The starting design is an 89-residue minibinder against a DUF7079 domain-containing protein from Pseudomonas. All structures and binding effects described here are computed, and none is measured.

Target sequence: MNERITSVKPEPAAAPAPQMTPEQRHQVRVAMSDAFVDTHIEFLWIARHLVGFDRELLKEIFYSEVAPACYGNIMTPVPPIWTGFDETWLQEEIEESLQARRDSWWRRQIDRFLNATWVWFFCKEIWAEIVEALDQAEAEQQPE

Starting binder sequence: QLPRVTVAAGEEAVVRVRLDELGTARVRIPIDSPVEILEVTLERLDTGDTRTRVINRKYAAGDTVTMMMYLPDPTPGDAVVRVRARRVN

Predicted structure:
Amino acid sequence: MNERITSVKPEPAAAPAPQMTPEQRHQVRVAMSDAFVDTHIEFLWIARHLVGFDRELLKEIFYSEVAPACYGNIMTPVPPIWTGFDETWLQEEIEESLQARRDSWWRRQIDRFLNATWVWFFCKEIWAEIVEALDQAEAEQQPE
Amino acid sequence: QLPRVTVAAGEEAVVRVRLDELGTARVRIPIDSPVEILEVTLERLDTGDTRTRVINRKYAAGDTVTMMMYLPDPTPGDAVVRVRARRVN
Repeated sequence: MNERITSVKPEPAAAPAPQMTPEQRHQVRVAMSDAFVDTHIEFLWIARHLVGFDRELLKEIFYSEVAPACYGNIMTPVPPIWTGFDETWLQEEIEESLQARRDSWWRRQIDRFLNATWVWFFCKEIWAEIVEALDQAEAEQQPE
Repeated sequence: QLPRVTVAAGEEAVVRVRLDELGTARVRIPIDSPVEILEVTLERLDTGDTRTRVINRKYAAGDTVTMMMYLPDPTPGDAVVRVRARRVN
């Protein structure tokens, strides 16, 4: 077994990424959920709510929280009617999933596997659209 | 804090809101009696631009719905949110 040898001295090479507050996480979740409606998807509007956050954190929120909550309705044999942006429903659905993962080690392992495989398979194009729009939204905040 | 609108079955509930720098407004809809919210429309007052969300969801008395509405133009401005609902038996 190899262990990484780390420096005993702290190395403040770069400022740490800002922590996301619970209110910011909620807004990110709600914005991302708009990518799962069956009408016009305004990816640039979604992306404008995501500017300034670490992209790996955003990707984790998308694949482990938002997409599982929103895409599960598409897996039924009857086409889902996903038409609303009820923040209360979204918050409850995500929190229920997160609580289940906190309560069960096996649920966490199953969810990690499904999110990395099944959810990724069905949602990777949506995430790619969000990333493309995020590049555009960041360019908007840097006018010449 | 959030603009609030009370929904009456069979009528269109209306509230004036302010769009922020992202073209976005949030509205709180307390539910006093069982209703089905059919759609929510956001209309920007200076341009007339609109966006409608089809909800088709039933709510019980005592529920509170918070909804984020937006137009694609990220310009602040005054707008109106219209909520159309019908009675649930």

The binder lays strands 2, 4 and 5 and nearby loops across the target's helices and loops. On strand 5, Met68 rests against target Val30 and Trp45, Tyr70 hydrogen-bonds to target Asp34, and Thr66 pairs its backbone with that of target Glu87. Binder Arg26, Arg51 and Arg53 form salt bridges with target Glu87, Glu42 and Asp34, respectively. Every swap is made in the binder and judged against the parent sequence, meaning the best design so far.

## Design 1: Met68 to Gly

If the binder is given Met68 to Gly, it will likely bind the target far worse. Glycine has no side chain to cover target Val30 and Trp45, and the variant cannot be placed reliably. Lost hydrophobic packing is a plausible cause, though glycine may also loosen strand 5.

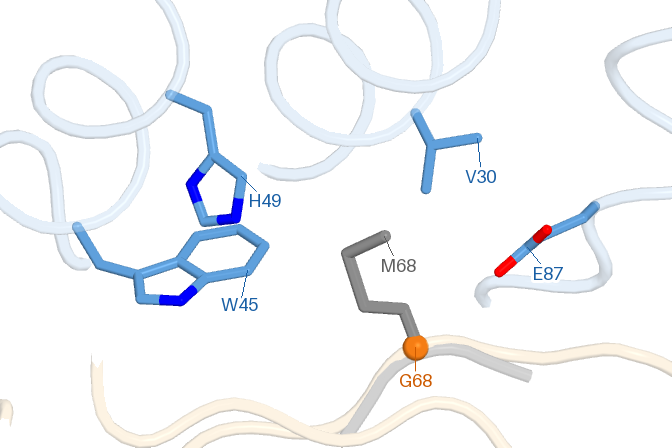
Met68 to Gly laid onto the parent's pose, with the old side chain gray, the new residue orange, and target Val30, Trp45, His49 and Glu87 blue. Only one of the repeated predictions is pictured each time, with dashes for its possible hydrogen bonds; the discussion ignores those that don't recur across predictions.

## Design 2: Val54 to Leu and Pro74 to Gln

Were the binder to take on Val54 to Leu and Pro74 to Gln, the predicted result would be better binding. On strand 4, Leu54 trades valine's packing on target Thr83 for a hydrogen bond between their backbones. In the loop, where proline only leans on target Arg48, Gln74 hydrogen-bonds to it and reaches target Trp45.

Binder Thr66 also gains a backbone hydrogen bond to target Asp86, while binder Tyr59 loses its bond there. Neither swap can be credited alone, and both enter the parent sequence.

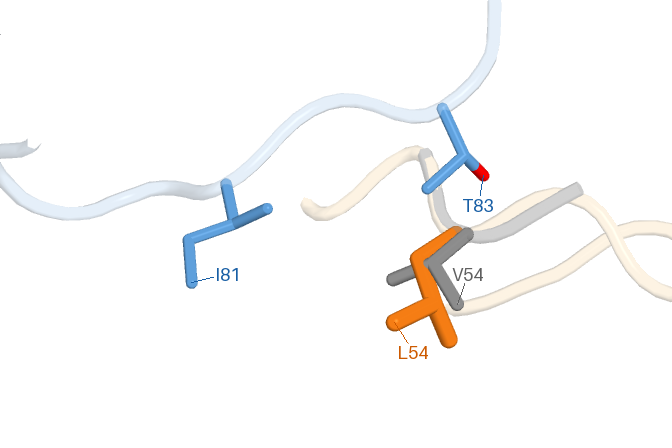
Val54 to Leu beside target Ile81 and Thr83.

## Design 3: Arg26 to Lys and Val65 to Met

In the variant with Arg26 to Lys and Val65 to Met, the modelled interaction is weakened. Arg26 on strand 2 bridges target Glu23 and Glu87, whereas lysine keeps only Glu87. Met65 on strand 5 meets target Asp86 as valine does, and binder Leu54 picks up target Ile81. Arginine's broad charged group may span the glutamates better, but the swaps are not separated. Neither is kept.

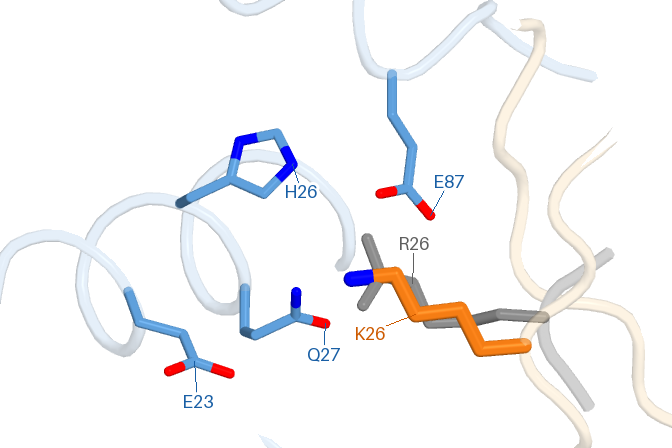
Arg26 to Lys among target Glu23, His26, Gln27 and Glu87.

## Design 4: Tyr59 to His

The short version for Tyr59 to His: likely worse binding. This loop tyrosine only grazes target Asp86, and histidine holds no lasting contact. So small a difference does not explain the loss, and tyrosine stays.

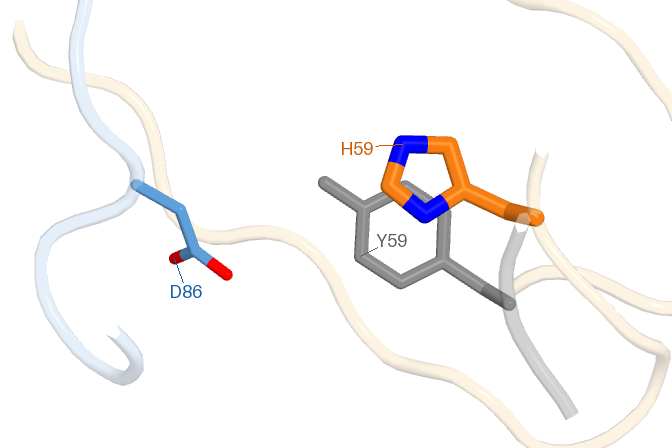
Tyr59 to His near target Asp86.

## Design 5: Met68 to Lys

A quick pass on Met68 to Lys: it seems to hurt predicted binding badly. Methionine's fit against target Val30 and Trp45 gives way to an uncertain placement. Lysine is similarly long but charged, which suggests that this patch needs nonpolar character as well as reach.

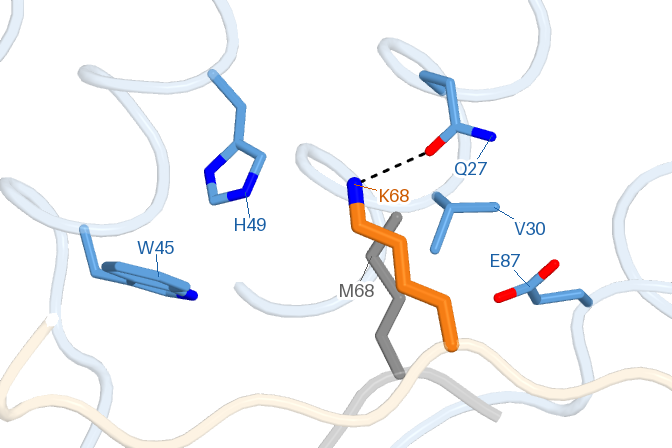
Met68 to Lys with target Gln27, Val30, Trp45, His49 and Glu87.

## Design 6: Arg51 to Phe

If the binder is given Arg51 to Phe, it is expected to bind much worse. In the parent sequence, this strand 4 arginine only brushes target Asp34, His40 and Glu42, yet with phenylalanine no dependable complex emerges. These contacts hardly account for the drop, though a positive charge near the acids may help at a distance.

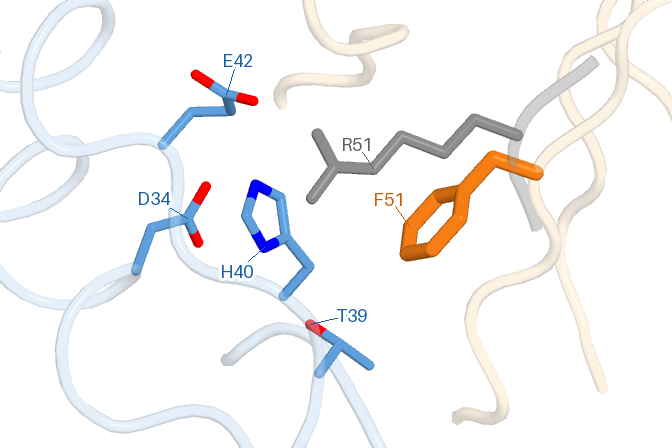
Arg51 to Phe near target Asp34, Thr39, His40 and Glu42.

## Design 7: Arg57 to Val

Were the binder to take on Arg57 to Val, the result would be a large loss of predicted binding. The loop arginine lies against target Trp82 and Trp89, while valine sits against target Ile81, Trp82 and Thr83. Binder Arg26 also loses its salt bridge to target Glu23. Valine may be too short to span the tryptophans, shifting the binder.

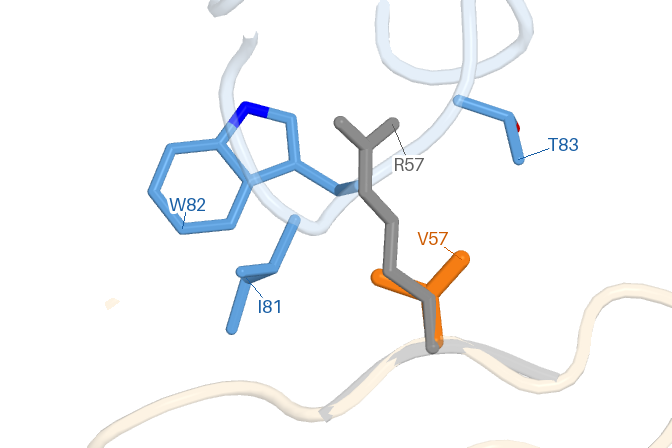
Arg57 to Val, with the parent laid onto the new pose, beside target Ile81, Trp82 and Thr83.

## Design 8: Arg53 to Met

In the Arg53 to Met variant, the computed interaction is weakened. Arg53 on strand 4 forms a salt bridge with target Asp34, hydrogen-bonds to the backbone of target Thr83, and lies against Thr83 and Gly84. Methionine retains only the Gly84 contact, presumably because it lacks the charge and the hydrogen-bond donors.

The backbone pairing of binder Leu54 with target Thr83 goes too, as does the bond from binder Thr66 to target Asp86. New contacts with target Ile81, Asp86 and Glu87 do not appear to compensate.

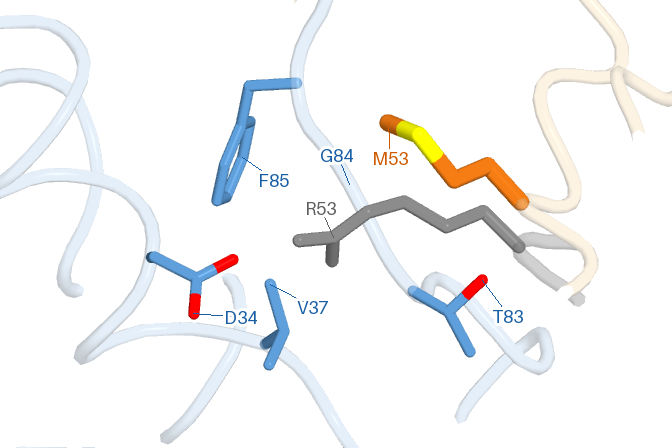
Arg53 to Met among target Asp34, Val37, Thr83, Gly84 and Phe85.

## Design 9: Arg53 to Tyr

The short version for Arg53 to Tyr: likely far worse binding. The variant finds no convincing position on the target. Like methionine, tyrosine cannot form the salt bridge to target Asp34, and its rigid ring may be harder to accommodate.

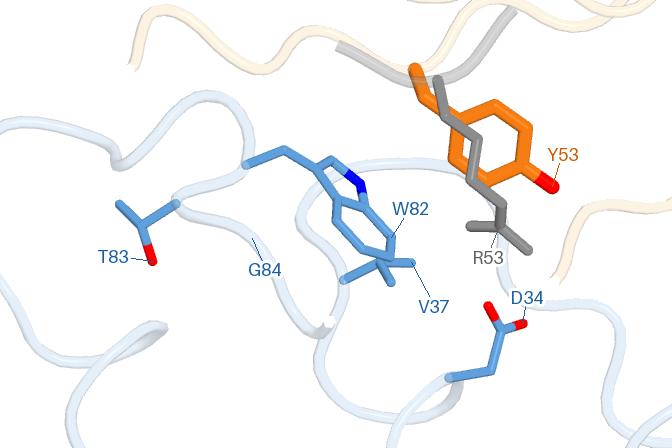
Arg53 to Tyr among target Asp34, Val37, Trp82, Thr83 and Gly84.

## Design 10: Tyr70 to Met

A quick pass on Tyr70 to Met: it seems to hurt modelled binding severely. Tyrosine lies against target Asp34, Glu42 and Trp45 while hydrogen-bonding to Asp34, and with methionine the arrangement is unresolved. This partly acidic, partly aromatic site probably suits a ring with a polar tip.

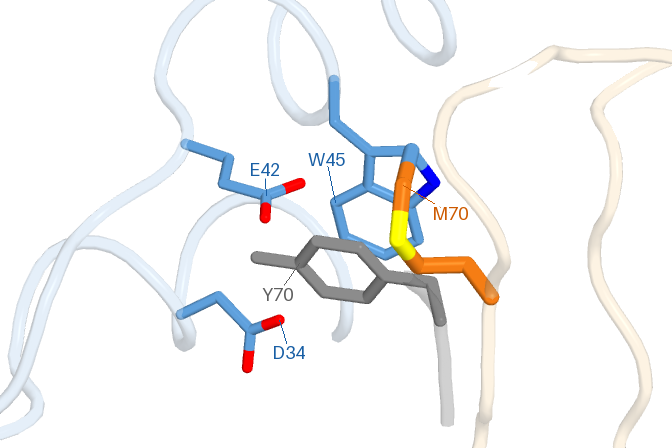
Tyr70 to Met against target Asp34, Glu42 and Trp45.

## Design 11: Thr64 to Ile

If the binder is given Thr64 to Ile, it will likely bind about the same. Either residue only skims target Thr88 from strand 5, so little seems to depend on this side chain. The parent sequence remains design 2.

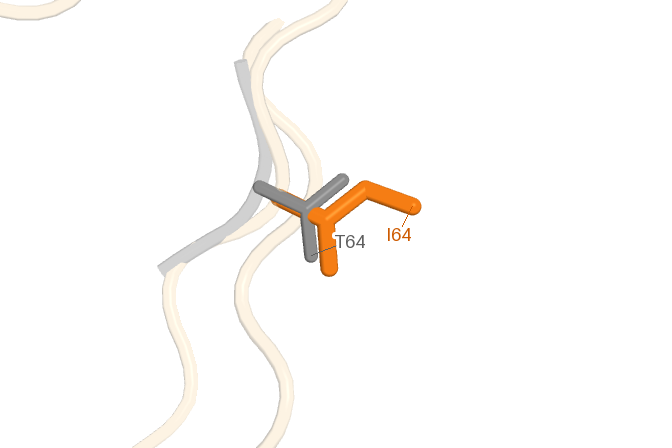
Thr64 to Ile, with no target residue close enough to draw.

## Design 12: Arg53 to Leu and Thr66 to Arg

Were the binder to take on Arg53 to Leu and Thr66 to Arg, predicted binding would fall sharply. No trustworthy pose remains to show whether position 66 keeps its backbone bonds to target Asp86 and Glu87. Losing the salt bridge to target Asp34 fits the other Arg53 results, but either swap could contribute.

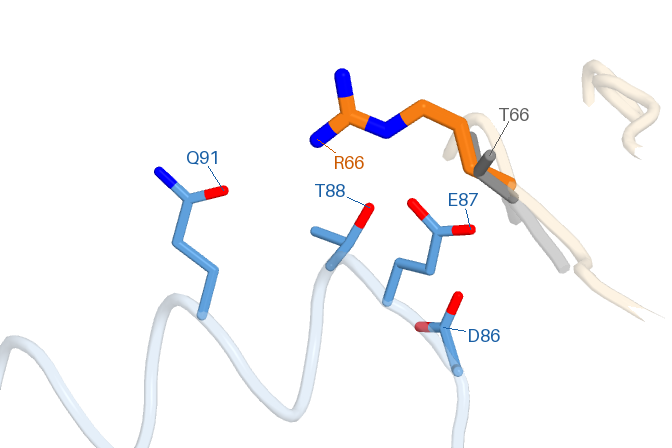
Thr66 to Arg laid onto the parent's pose, near target Asp86, Glu87, Thr88 and Gln91.

## Design 13: Ala60 to Ile

In the Ala60 to Ile variant, the predicted interaction is strengthened. Neither loop residue touches the target steadily, but neighbours in the binder engage target Asp86: Ile55 by packing, Arg57 by a salt bridge and Tyr59 by a hydrogen bond. The branched side chain may act indirectly by shaping the loop. Ile60 joins the parent sequence.

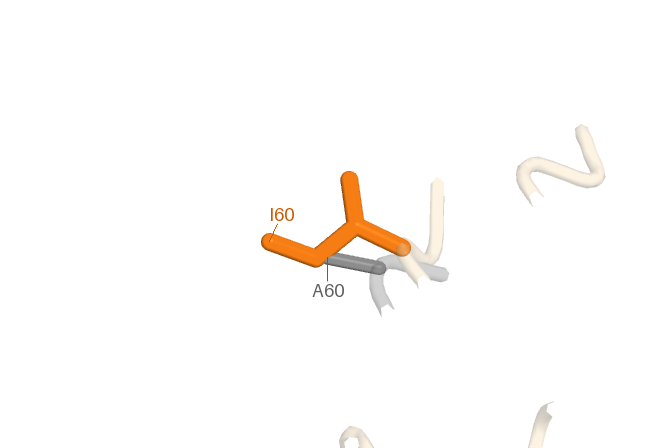
Ala60 to Ile, with no target residue near enough to show.

## Design 14: Arg51 to Tyr and Met68 to Leu

The short version for Arg51 to Tyr with Met68 to Leu: likely much worse binding. Arg51 sits loosely by target His40 and Glu42, and Met68 covers target Val30 and Trp45, but the variant's placement is uncertain. An aromatic residue at position 51 already fares badly alone, so leucine cannot be singled out.

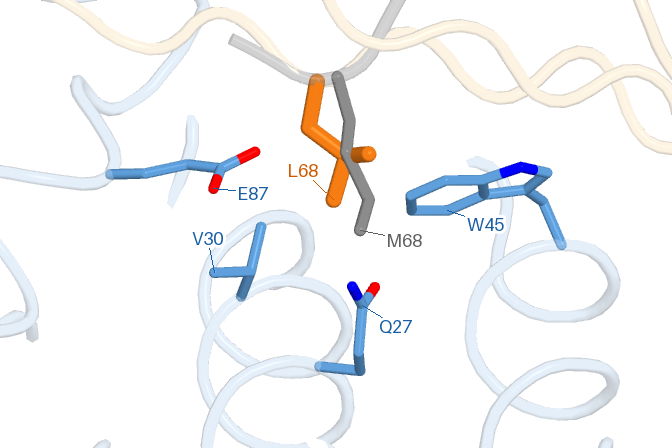
Met68 to Leu laid onto the parent's pose, with target Gln27, Val30, Trp45 and Glu87.

## Design 15: Thr52 to Leu and Met68 to Tyr

A quick pass on Thr52 to Leu with Met68 to Tyr: the pair seems to hurt computed binding greatly, leaving no reliable pose. Thr52 on strand 4 makes only glancing contact with target Thr83. Tyrosine may crowd methionine's place against target Val30 and Trp45, although neither swap is tested alone.

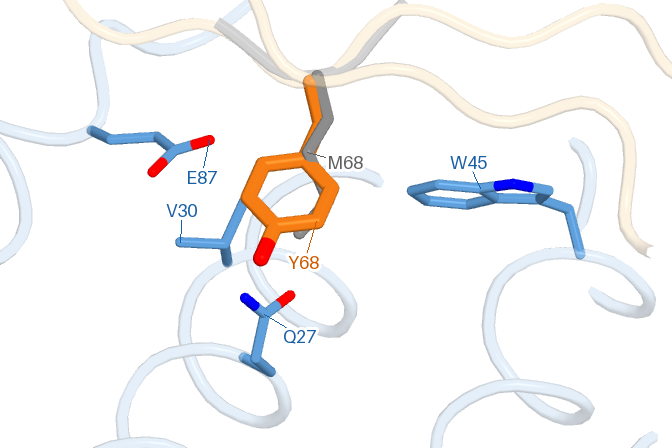
Met68 to Tyr laid onto the parent's pose, with target Gln27, Val30, Trp45 and Glu87.

## Design 16: Arg4 to Glu

If the binder is given Arg4 to Glu, it is expected to bind better. This loop position has no stable target contact before or after, so its own contacts offer no explanation. Elsewhere, binder Ile55 moves from target Asp86 to Gly84, binder Lys58 gains a backbone hydrogen bond to target Trp89, and binder Tyr59 meets target Asn73. Binder Arg57 lets go of target Trp82 and Asp86. The swap is kept.

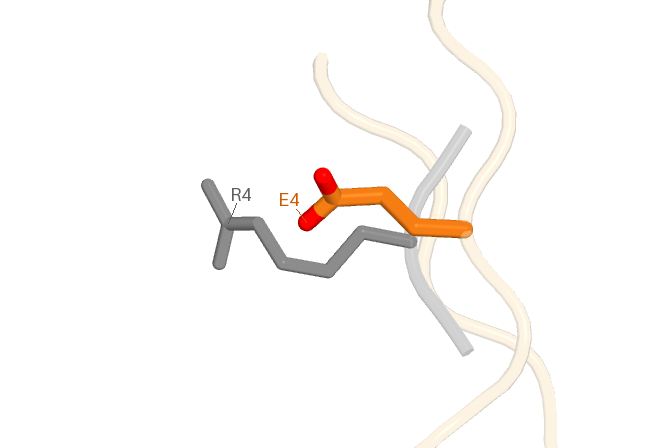
Arg4 to Glu, with no target residue within drawing range.

## The resulting binder

Design 16 is the best overall, carrying Arg4 to Glu, Val54 to Leu, Ala60 to Ile and Pro74 to Gln. It is predicted to bind far better than the starting design, with a confidently modelled interface.

Final binder sequence: QLPEVTVAAGEEAVVRVRLDELGTARVRIPIDSPVEILEVTLERLDTGDTRTRLINRKYIAGDTVTMMMYLPDQTPGDAVVRVRARRVN

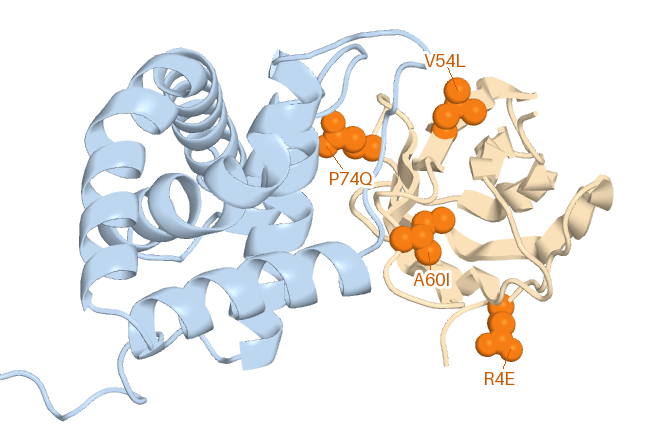
The whole final complex, with the target pale blue, the binder pale orange and the side chains that differ from the start as orange spheres.

## What this target wants

The predictions favor a binder with flexible, nonpolar Met68 against target Val30 and Trp45, and with Tyr70 and Arg53 both engaging target Asp34. Backbone pairing from binder positions 54 and 66 holds target Thr83 and Glu87. Around this center, they favor Arg26 between target Glu23 and Glu87, and Leu54 together with Gln74, which reaches target Arg48, though both lessons come from paired swaps.

Binder Arg51, Arg57 and Tyr59 are worth keeping even where their contacts look light or changeable. Ile60 and Glu4 appear to help indirectly, and position 64 tolerates isoleucine. The predictions argue against removing the side chain or adding charge at binder position 68, giving up the tyrosine at 70, or replacing the arginines at 51, 53 and 57 with hydrophobic or aromatic residues.